Interviewer: The target is the Glr3952 protein from Gloeobacter, or possibly one domain of it, and the binder is a 74-residue minibinder.

The target sequence is: MPRLSGFEIAESVQELSRLLRECVSTRGKERLQVLYLYKAGLMGCERDLAAFVGRNPSTVYRWLQCYRRGGLRRLLSPKSGGGRTAGIRGTVLDKLVAYLEAAQGFNSYKQVQAWLRNECGLEVSYKVVHATLRYRLGLRPSSGPPGTGNA

The starting binder is: MSESDKEFNKLLKEAAKLLEEIRELARELGYDEKLFFKLIKIYVEIQIYGDIKEAEKLMKIIKEIVEELKKKAQ

Modelled complex:
Amino acid sequence: MPRLSGFEIAESVQELSRLLRECVSTRGKERLQVLYLYKAGLMGCERDLAAFVGRNPSTVYRWLQCYRRGGLRRLLSPKSGGGRTAGIRGTVLDKLVAYLEAAQGFNSYKQVQAWLRNECGLEVSYKVVHATLRYRLGLRPSSGPPGTGNA
Amino acid sequence: MSESDKEFNKLLKEAAKLLEEIRELARELGYDEKLFFKLIKIYVEIQIYGDIKEAEKLMKIIKEIVEELKKKAQ
């Protein structure tokens, strides 16, 4: 199988190695493994790379096209709204934290879900919003007007 | 940046060179690439989850394989 022609990886082997060790998701690790093996000269075709990660070659081809179009950020960007560990990250997470600080909290997880859609253009599931706010940020919605706020 | 990280990365860089040599020698001898792919799988696991001790063990194994393949290629 011939090598992918006209394909260049901008990151060094050392940068890819560091990213692999820091990556917490299986999705990201698979994609970074493909780039790492190609950059290191250990595998040079989609068939070998796909066999290594246990995917169809067409899937690996699509990953490489994502990388070609937008580098690591596009390749590693969460696209589906179903990701449990990836969904609210980076600039969007920063905006969310700032919004919640300015409003001194939030009234419901659905309100935050709508805010993310309307203000950030991000579609994520209720479950992702709940996990992010409740467990990653340690926040709960306000109790409402009944007056027992410290309980 | 740490001394430990620099030595770990140095060993992995050296191991990658020897793994490429194993692939080339196997090709010259008409062998399939099953051994190479098994070694790459171990290499990547060490790169992600392993430490310098595991990298040293891998390096020892790889060096022995290179030496054996070179003898067969003479």

What is the site like?

Designer: It is mostly helical, with a loop carrying the target's L42 and M43. These join its L20, Y36 and F52 in a hydrophobic surface, accompanied by polar S17 and Q33 and charged R21 and D48. The binder meets it mainly through its second helix. All structures and binding effects here come from computation, not measurement. Each design is compared with the baseline, meaning the best binder so far.

Interviewer: What does R23A/I40L do?

Designer: It is computed to be unfavorable. The binder's R23, on the first helix, forms a salt bridge with target D48 and a hydrogen bond to the L42 backbone. Alanine can do neither. Binder I40, on the second helix, rests on target L42, M43 and F52, where leucine may fit differently, though the variant has no reliable pose to show it.

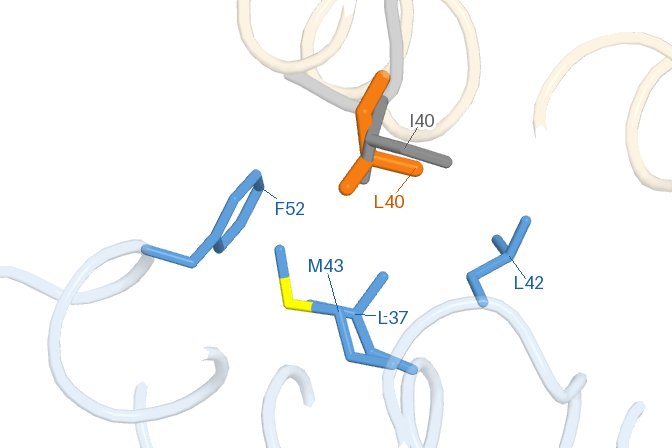
I40L beside target L37, L42, M43 and F52, with the old side chain gray, the new one orange and target residues blue. Only one of the repeated predictions is pictured each time, with dashes for its possible hydrogen bonds; a bond that most other predictions lack is treated as absent in the text.

Interviewer: And I46R/I48Y, near the end of the second helix?

Designer: This pair is computed to be unfavorable. Binder I46 only grazes target R21, while I48 sits against target L20 and Q33. Arginine might repel R21 and tyrosine might be too bulky, but the new arrangement is uncertain.

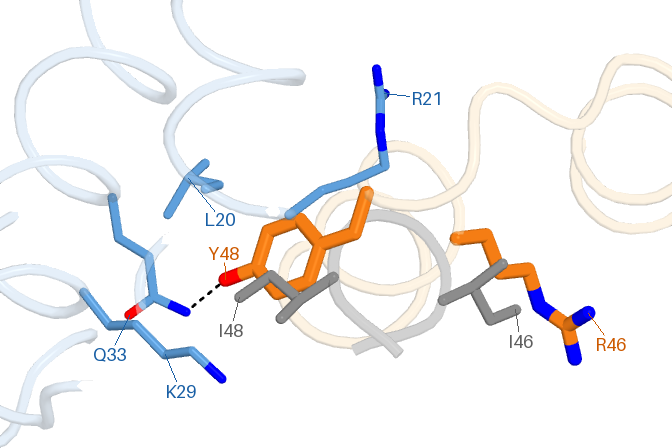
I46R/I48Y with target L20, R21, K29 and Q33.

Interviewer: How about F37R/K41M, on the same helix?

Designer: The computed effect is unfavorable. Binder F37 lies against target M43 and D48, and binder K41 against target F52. Arginine could in principle pair with D48, but no dependable pose supports that. Lost packing at either position is a possible cause.

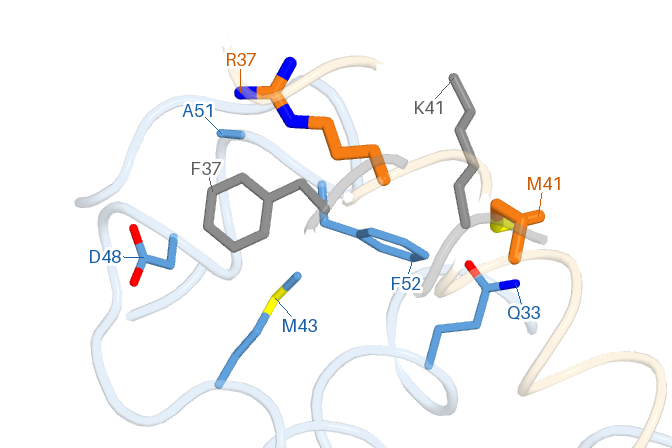
F37R/K41M among target Q33, M43, D48, A51 and F52.

Interviewer: What happens with F8Q/F37L?

Designer: It is computed to be about neutral, so the starting binder remains the baseline. The substitutions remove the rings that meet target R21, from F8 on the first helix, and target M43 and D48, from F37. Perhaps neither ring is essential here, although the variant cannot be placed with confidence.

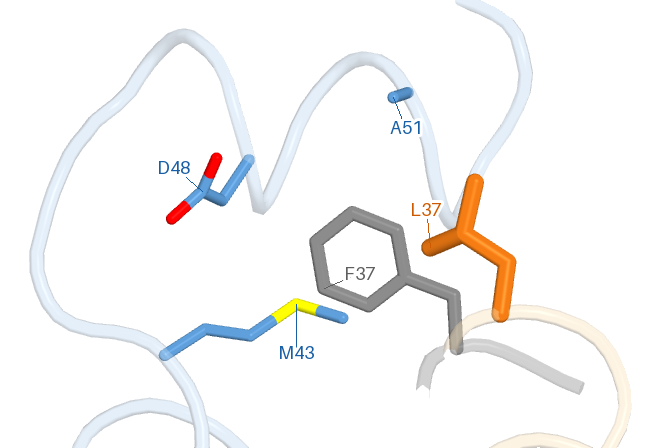
F37L near target M43, D48 and A51.

Interviewer: What about I40R/I48E?

Designer: That design is computed to be unfavorable. Both isoleucines cover hydrophobic target residues, including M43 and F52 for I40 and L20 for I48. The new contacts are unknown, but burying charges there would probably cost them their surrounding water with little in return.

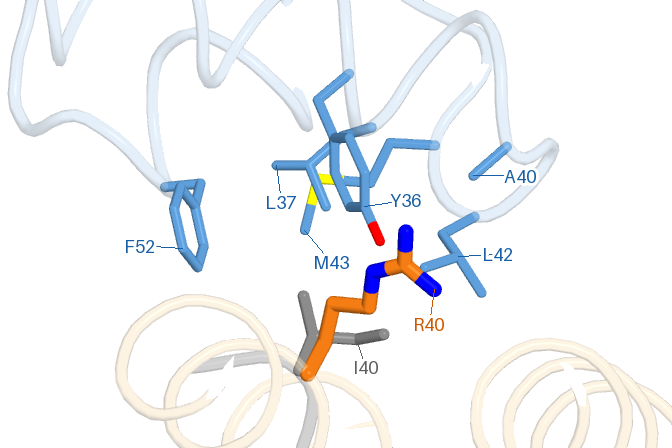
I40R laid onto the earlier pose, with target Y36, L42, M43 and F52.

Interviewer: How does D5E/F36Y fare?

Designer: It is computed to be favorable and becomes the baseline. On the second helix, F36 simply leans on target L42, whereas tyrosine keeps a ring and adds a hydroxyl, hydrogen bonding to that residue's backbone. On the first helix, D5 has no steady contact and E5 just brushes target R18. Binder F8 also loosens from target R21. The new hydrogen bond is a plausible explanation, but neither substitution is tested alone.

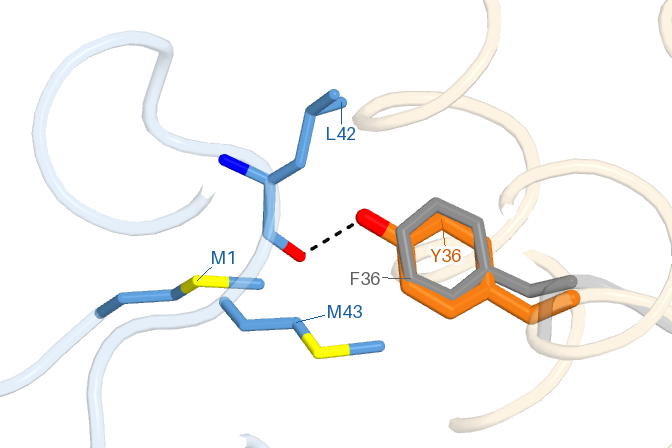
F36Y beside target M1, L42 and M43.

Interviewer: What comes of V44E/Q47F, on the second helix?

Designer: It is computed to be strongly unfavorable. Binder Q47 hydrogen bonds to target S17, including its backbone, and lies against target Y36. Phenylalanine's side chain cannot form such bonds. V44E, meanwhile, puts a charge where valine meets target F52. Either could explain why no clear pose emerges.

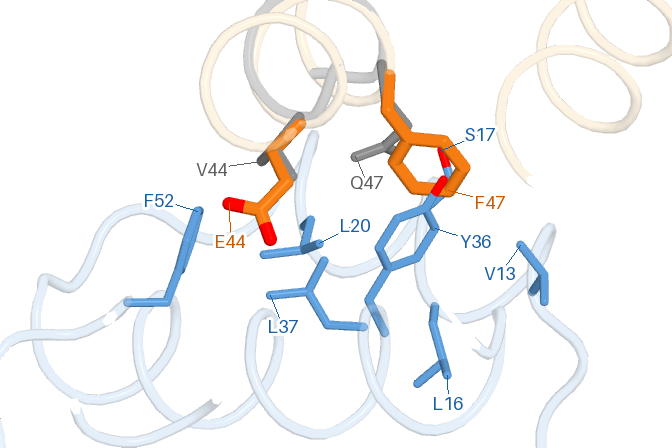
V44E/Q47F overlaid on the earlier pose, with target S17, L20, Y36 and F52.

Interviewer: And E33D/Y36H?

Designer: The result is computed to be unfavorable, with the geometry unresolved. Binder E33, on the second helix, sits near the like charge of target D48, and aspartate keeps that charge. Histidine is shorter than the binder's Y36 and may fail to reach the backbone of target L42.

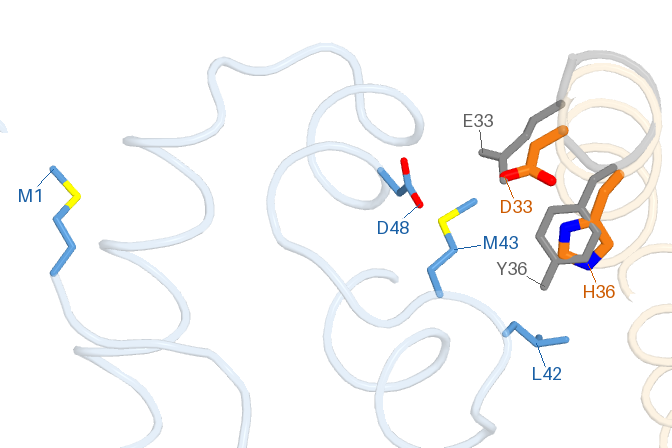
E33D/Y36H with target M1, L42, M43 and D48.

Interviewer: What does L19F/I48F give?

Designer: A strongly unfavorable computed effect. Binder L19, on the first helix, lightly touches target L42, and I48 rests on target L20. Both positions stay hydrophobic, so the rigid, larger rings may be the wrong shape, though there is no trustworthy pose to check.

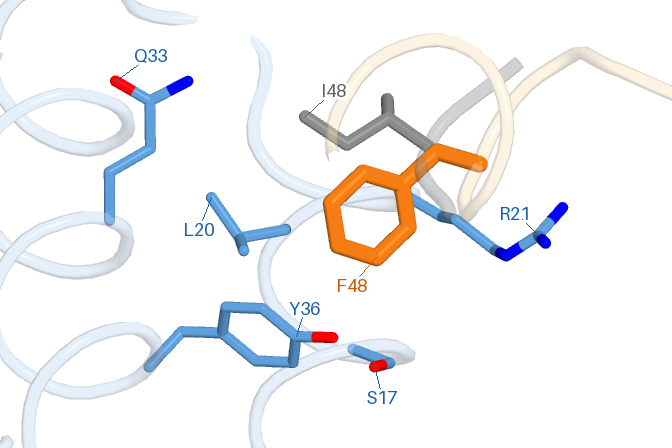
I48F among target S17, L20, R21, Q33 and Y36.

Interviewer: How about F8Q/L19Y?

Designer: This is computed to be strongly unfavorable too. Binder F8 and L19 only skim target R21 and L42, respectively, and the variant's placement is uncertain, so the contacts explain little. Since F8Q also appears in the neutral design, crowding by a ring at 19 is a reasonable but unproven suspicion.

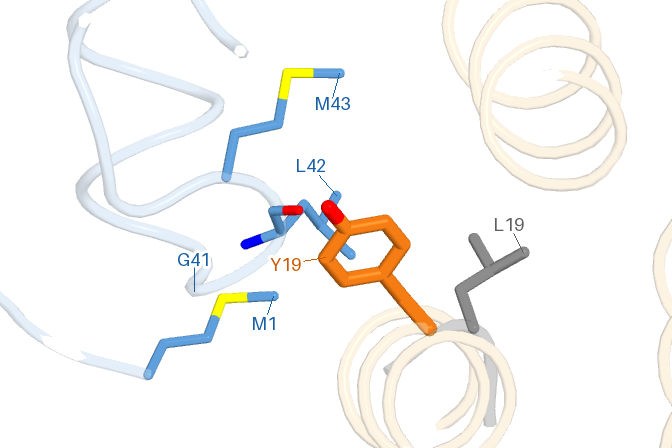
L19Y superimposed on the earlier pose, near target M1, G41, L42 and M43.

Interviewer: What happens with Q47S/I48D?

Designer: It is computed to be unfavorable by a wide margin. Serine is polar, but may be too short to reproduce glutamine's bonds to target S17. Aspartate offers a charge where isoleucine gives target L20 a hydrophobic partner. Both are inferences from the baseline, as the variant has no settled pose.

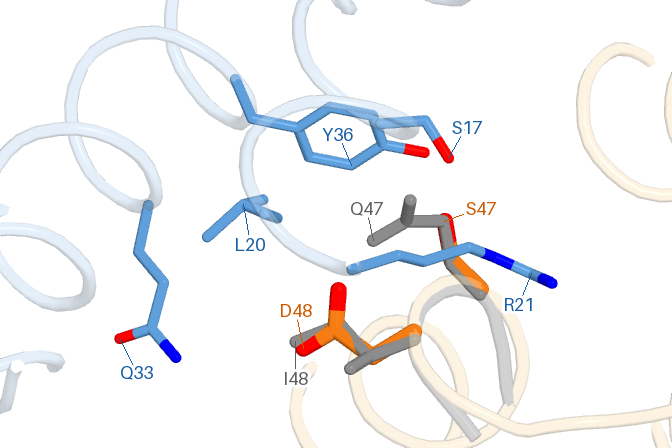
Q47S/I48D laid onto the earlier pose, with target S17, L20, R21, Q33 and Y36.

Interviewer: And Q47T/I48Y?

Designer: Again the computed effect is strongly unfavorable, and the new contacts are unclear. Threonine branches close to the backbone and probably lacks glutamine's reach toward target S17, while tyrosine brings another bulky ring to the position facing target L20.

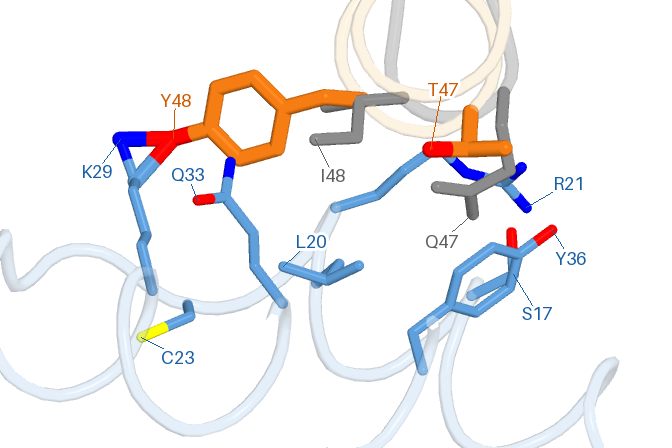
Q47T/I48Y beside target S17, L20, R21, Q33 and Y36.

Interviewer: What about Q47R/I48H?

Designer: That pair is computed to be unfavorable, though less severely. Arginine has length, but its side chain only donates hydrogen bonds, whereas glutamine's also accepts them. That may matter beside target S17, and histidine may be too polar for target L20. The pose is too doubtful to tell.

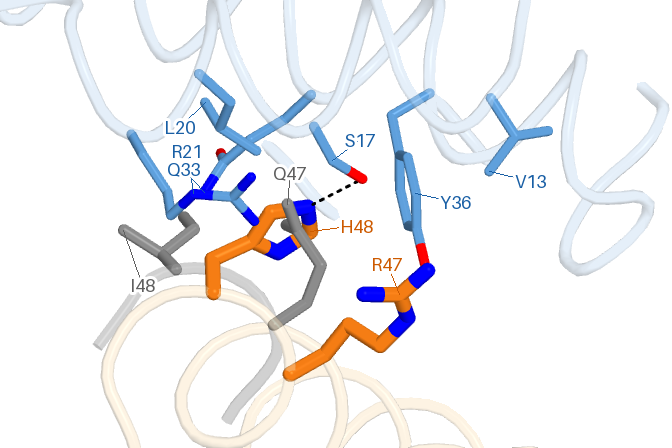
Q47R/I48H with target S17, L20, R21, Q33 and Y36.

Interviewer: How does I40V/V44I fare?

Designer: It is computed to be favorable, and both substitutions join the baseline. The smaller V40 keeps target M43 and F52 but lets go of L42. Where V44 meets only target F52, I44 also reaches target Q33, Y36 and L37. Elsewhere, binder Y36 now nestles against target L42, and binder Q47 trades its hydrogen bond to the target's S17 backbone for one to target Y36. Moving one carbon's worth of bulk a turn along the helix seems to match the surface better.

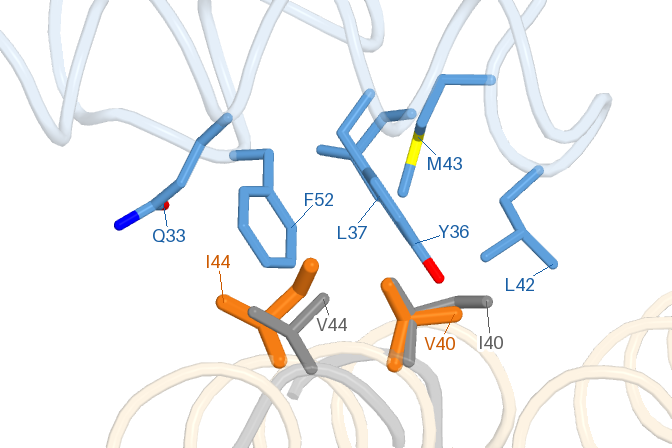
I40V/V44I among target Q33, Y36, L37, L42, M43 and F52.

Interviewer: What does R23I/F37P do?

Designer: It is computed to be strongly unfavorable and yields no reliable pose. Isoleucine cannot keep R23's salt bridge to target D48. Proline removes the ring lying on target M43 and D48 and, lacking a backbone amide hydrogen, may disrupt the second helix.

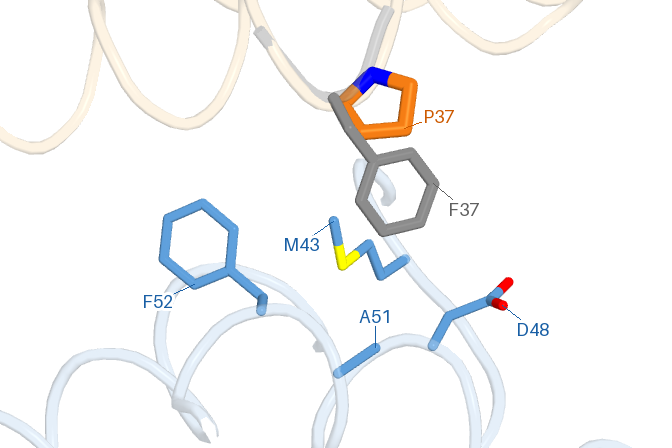
F37P near target M43, D48, A51 and F52.

Interviewer: And V40P/I48R?

Designer: The computed change is large and unfavorable. Proline could kink the helix just where V40 meets target M43 and F52. In this baseline, I48 touches target L20, K29 and Q33, so arginine might be repelled by K29, although the variant's contacts remain undetermined.

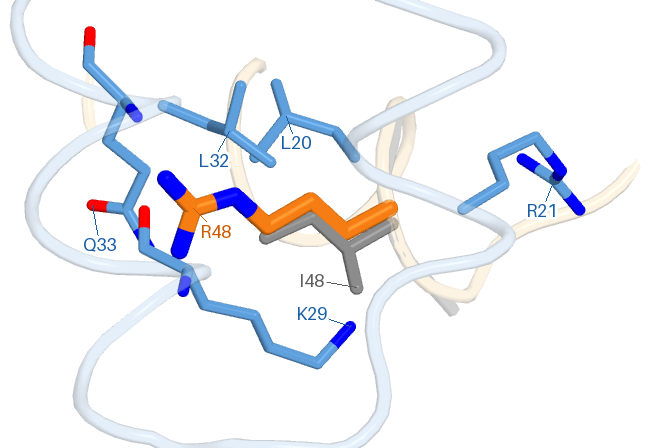
I48R overlaid on the earlier pose, with target L20, R21, K29, L32 and Q33.

Interviewer: What comes of A16I/E20K, on the first helix?

Designer: It is computed to be strongly favorable and becomes the baseline. Binder A16 hardly reaches target L42, but the larger isoleucine settles against it. Binder E20 only grazes target A40, G41 and L42, whereas K20 lies along G41 and hydrogen bonds to the A40 backbone. Lysine can donate to a backbone carbonyl, which a charged glutamate cannot. Together, the substitutions appear to give the first helix a better hold on the target's loop.

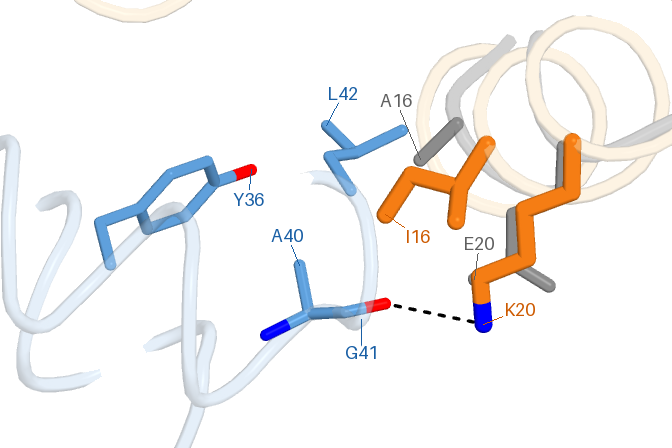
A16I/E20K beside target Y36, A40, G41 and L42.

Interviewer: How about F37E/Y43R?

Designer: This design is computed to be strongly unfavorable. Binder F37 now spans target M43, D48, A51 and F52, and glutamate there could repel D48. Binder Y43, also on the second helix, hydrogen bonds to target Y36 and presses against it and L42. No convincing pose remains, plausibly because charges replace two well-packed rings.

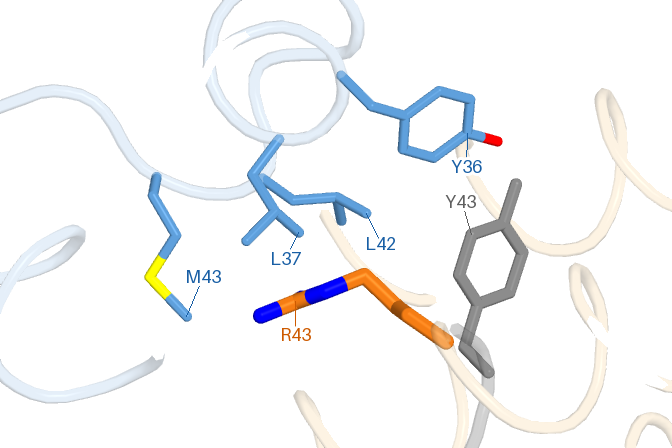
Y43R superimposed on the earlier pose, with target Y36, L37, L42 and M43.

Interviewer: What happens with I48R/G50D?

Designer: It is computed to be unfavorable. In a binder loop, G50 scarcely touches target R21, while D50 forms a salt bridge with it. R48 gives up isoleucine's packing on target L20 and bonds to the target's C23 backbone, but lies against the like charge of K29. Binder Q47 gains a hydrogen bond to target S17 and loses its backbone bond to R21, and binder I44 leaves target F52. The losses and repulsion apparently outweigh the new polar contacts.

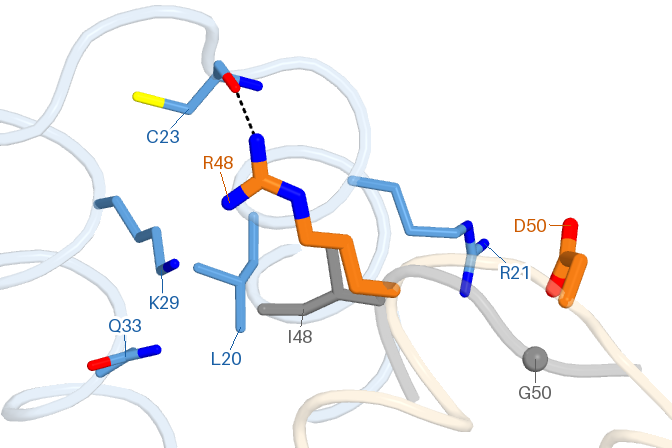
I48R/G50D with target L20, R21, C23, K29 and Q33.

Interviewer: Which design is best overall?

Designer: The one carrying D5E/A16I/E20K/F36Y/I40V/V44I. It is computed to be strongly favorable relative to the start, with a confidently predicted interface.

Its sequence is: MSESEKEFNKLLKEAIKLLKEIRELARELGYDEKLYFKLVKIYIEIQIYGDIKEAEKLMKIIKEIVEELKKKAQ

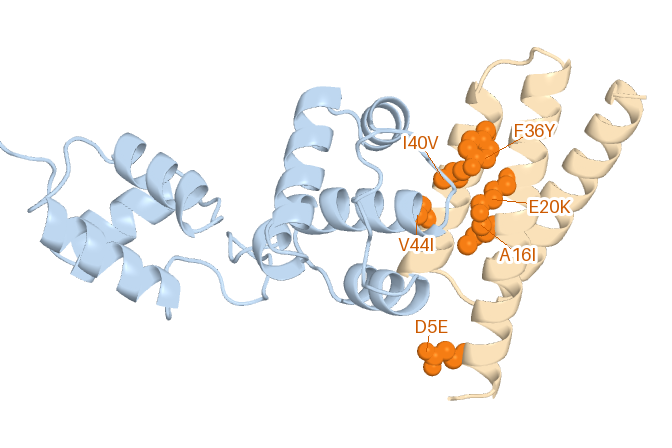
The whole final complex, with the target pale blue, the binder pale orange and side chains that differ from the start as orange spheres.

Interviewer: So what does this target want from a binder?

Designer: The predictions favor closely fitted hydrophobic side chains on the binder's second helix: F37 and V40 over target M43 and F52, I44 reaching target Y36, L37 and F52, and I48 on target L20. Around the target's L42, they favor aliphatic I16 and L19 and aromatic Y36 and Y43 from the binder.

They also favor polar groups with the reach to meet a partner. The binder's K20 and Y36 bond to the target backbone at A40 and L42, its Y43 and Q47 bond to target Y36, and its R23 pairs with target D48.

Because substitutions come in pairs, single positions are judged by inference. Still, the predictions favor avoiding charges at binder positions 37, 40, 43, 44 and 48, rings at 19 and 48, replacements for Q47, and proline within the second helix.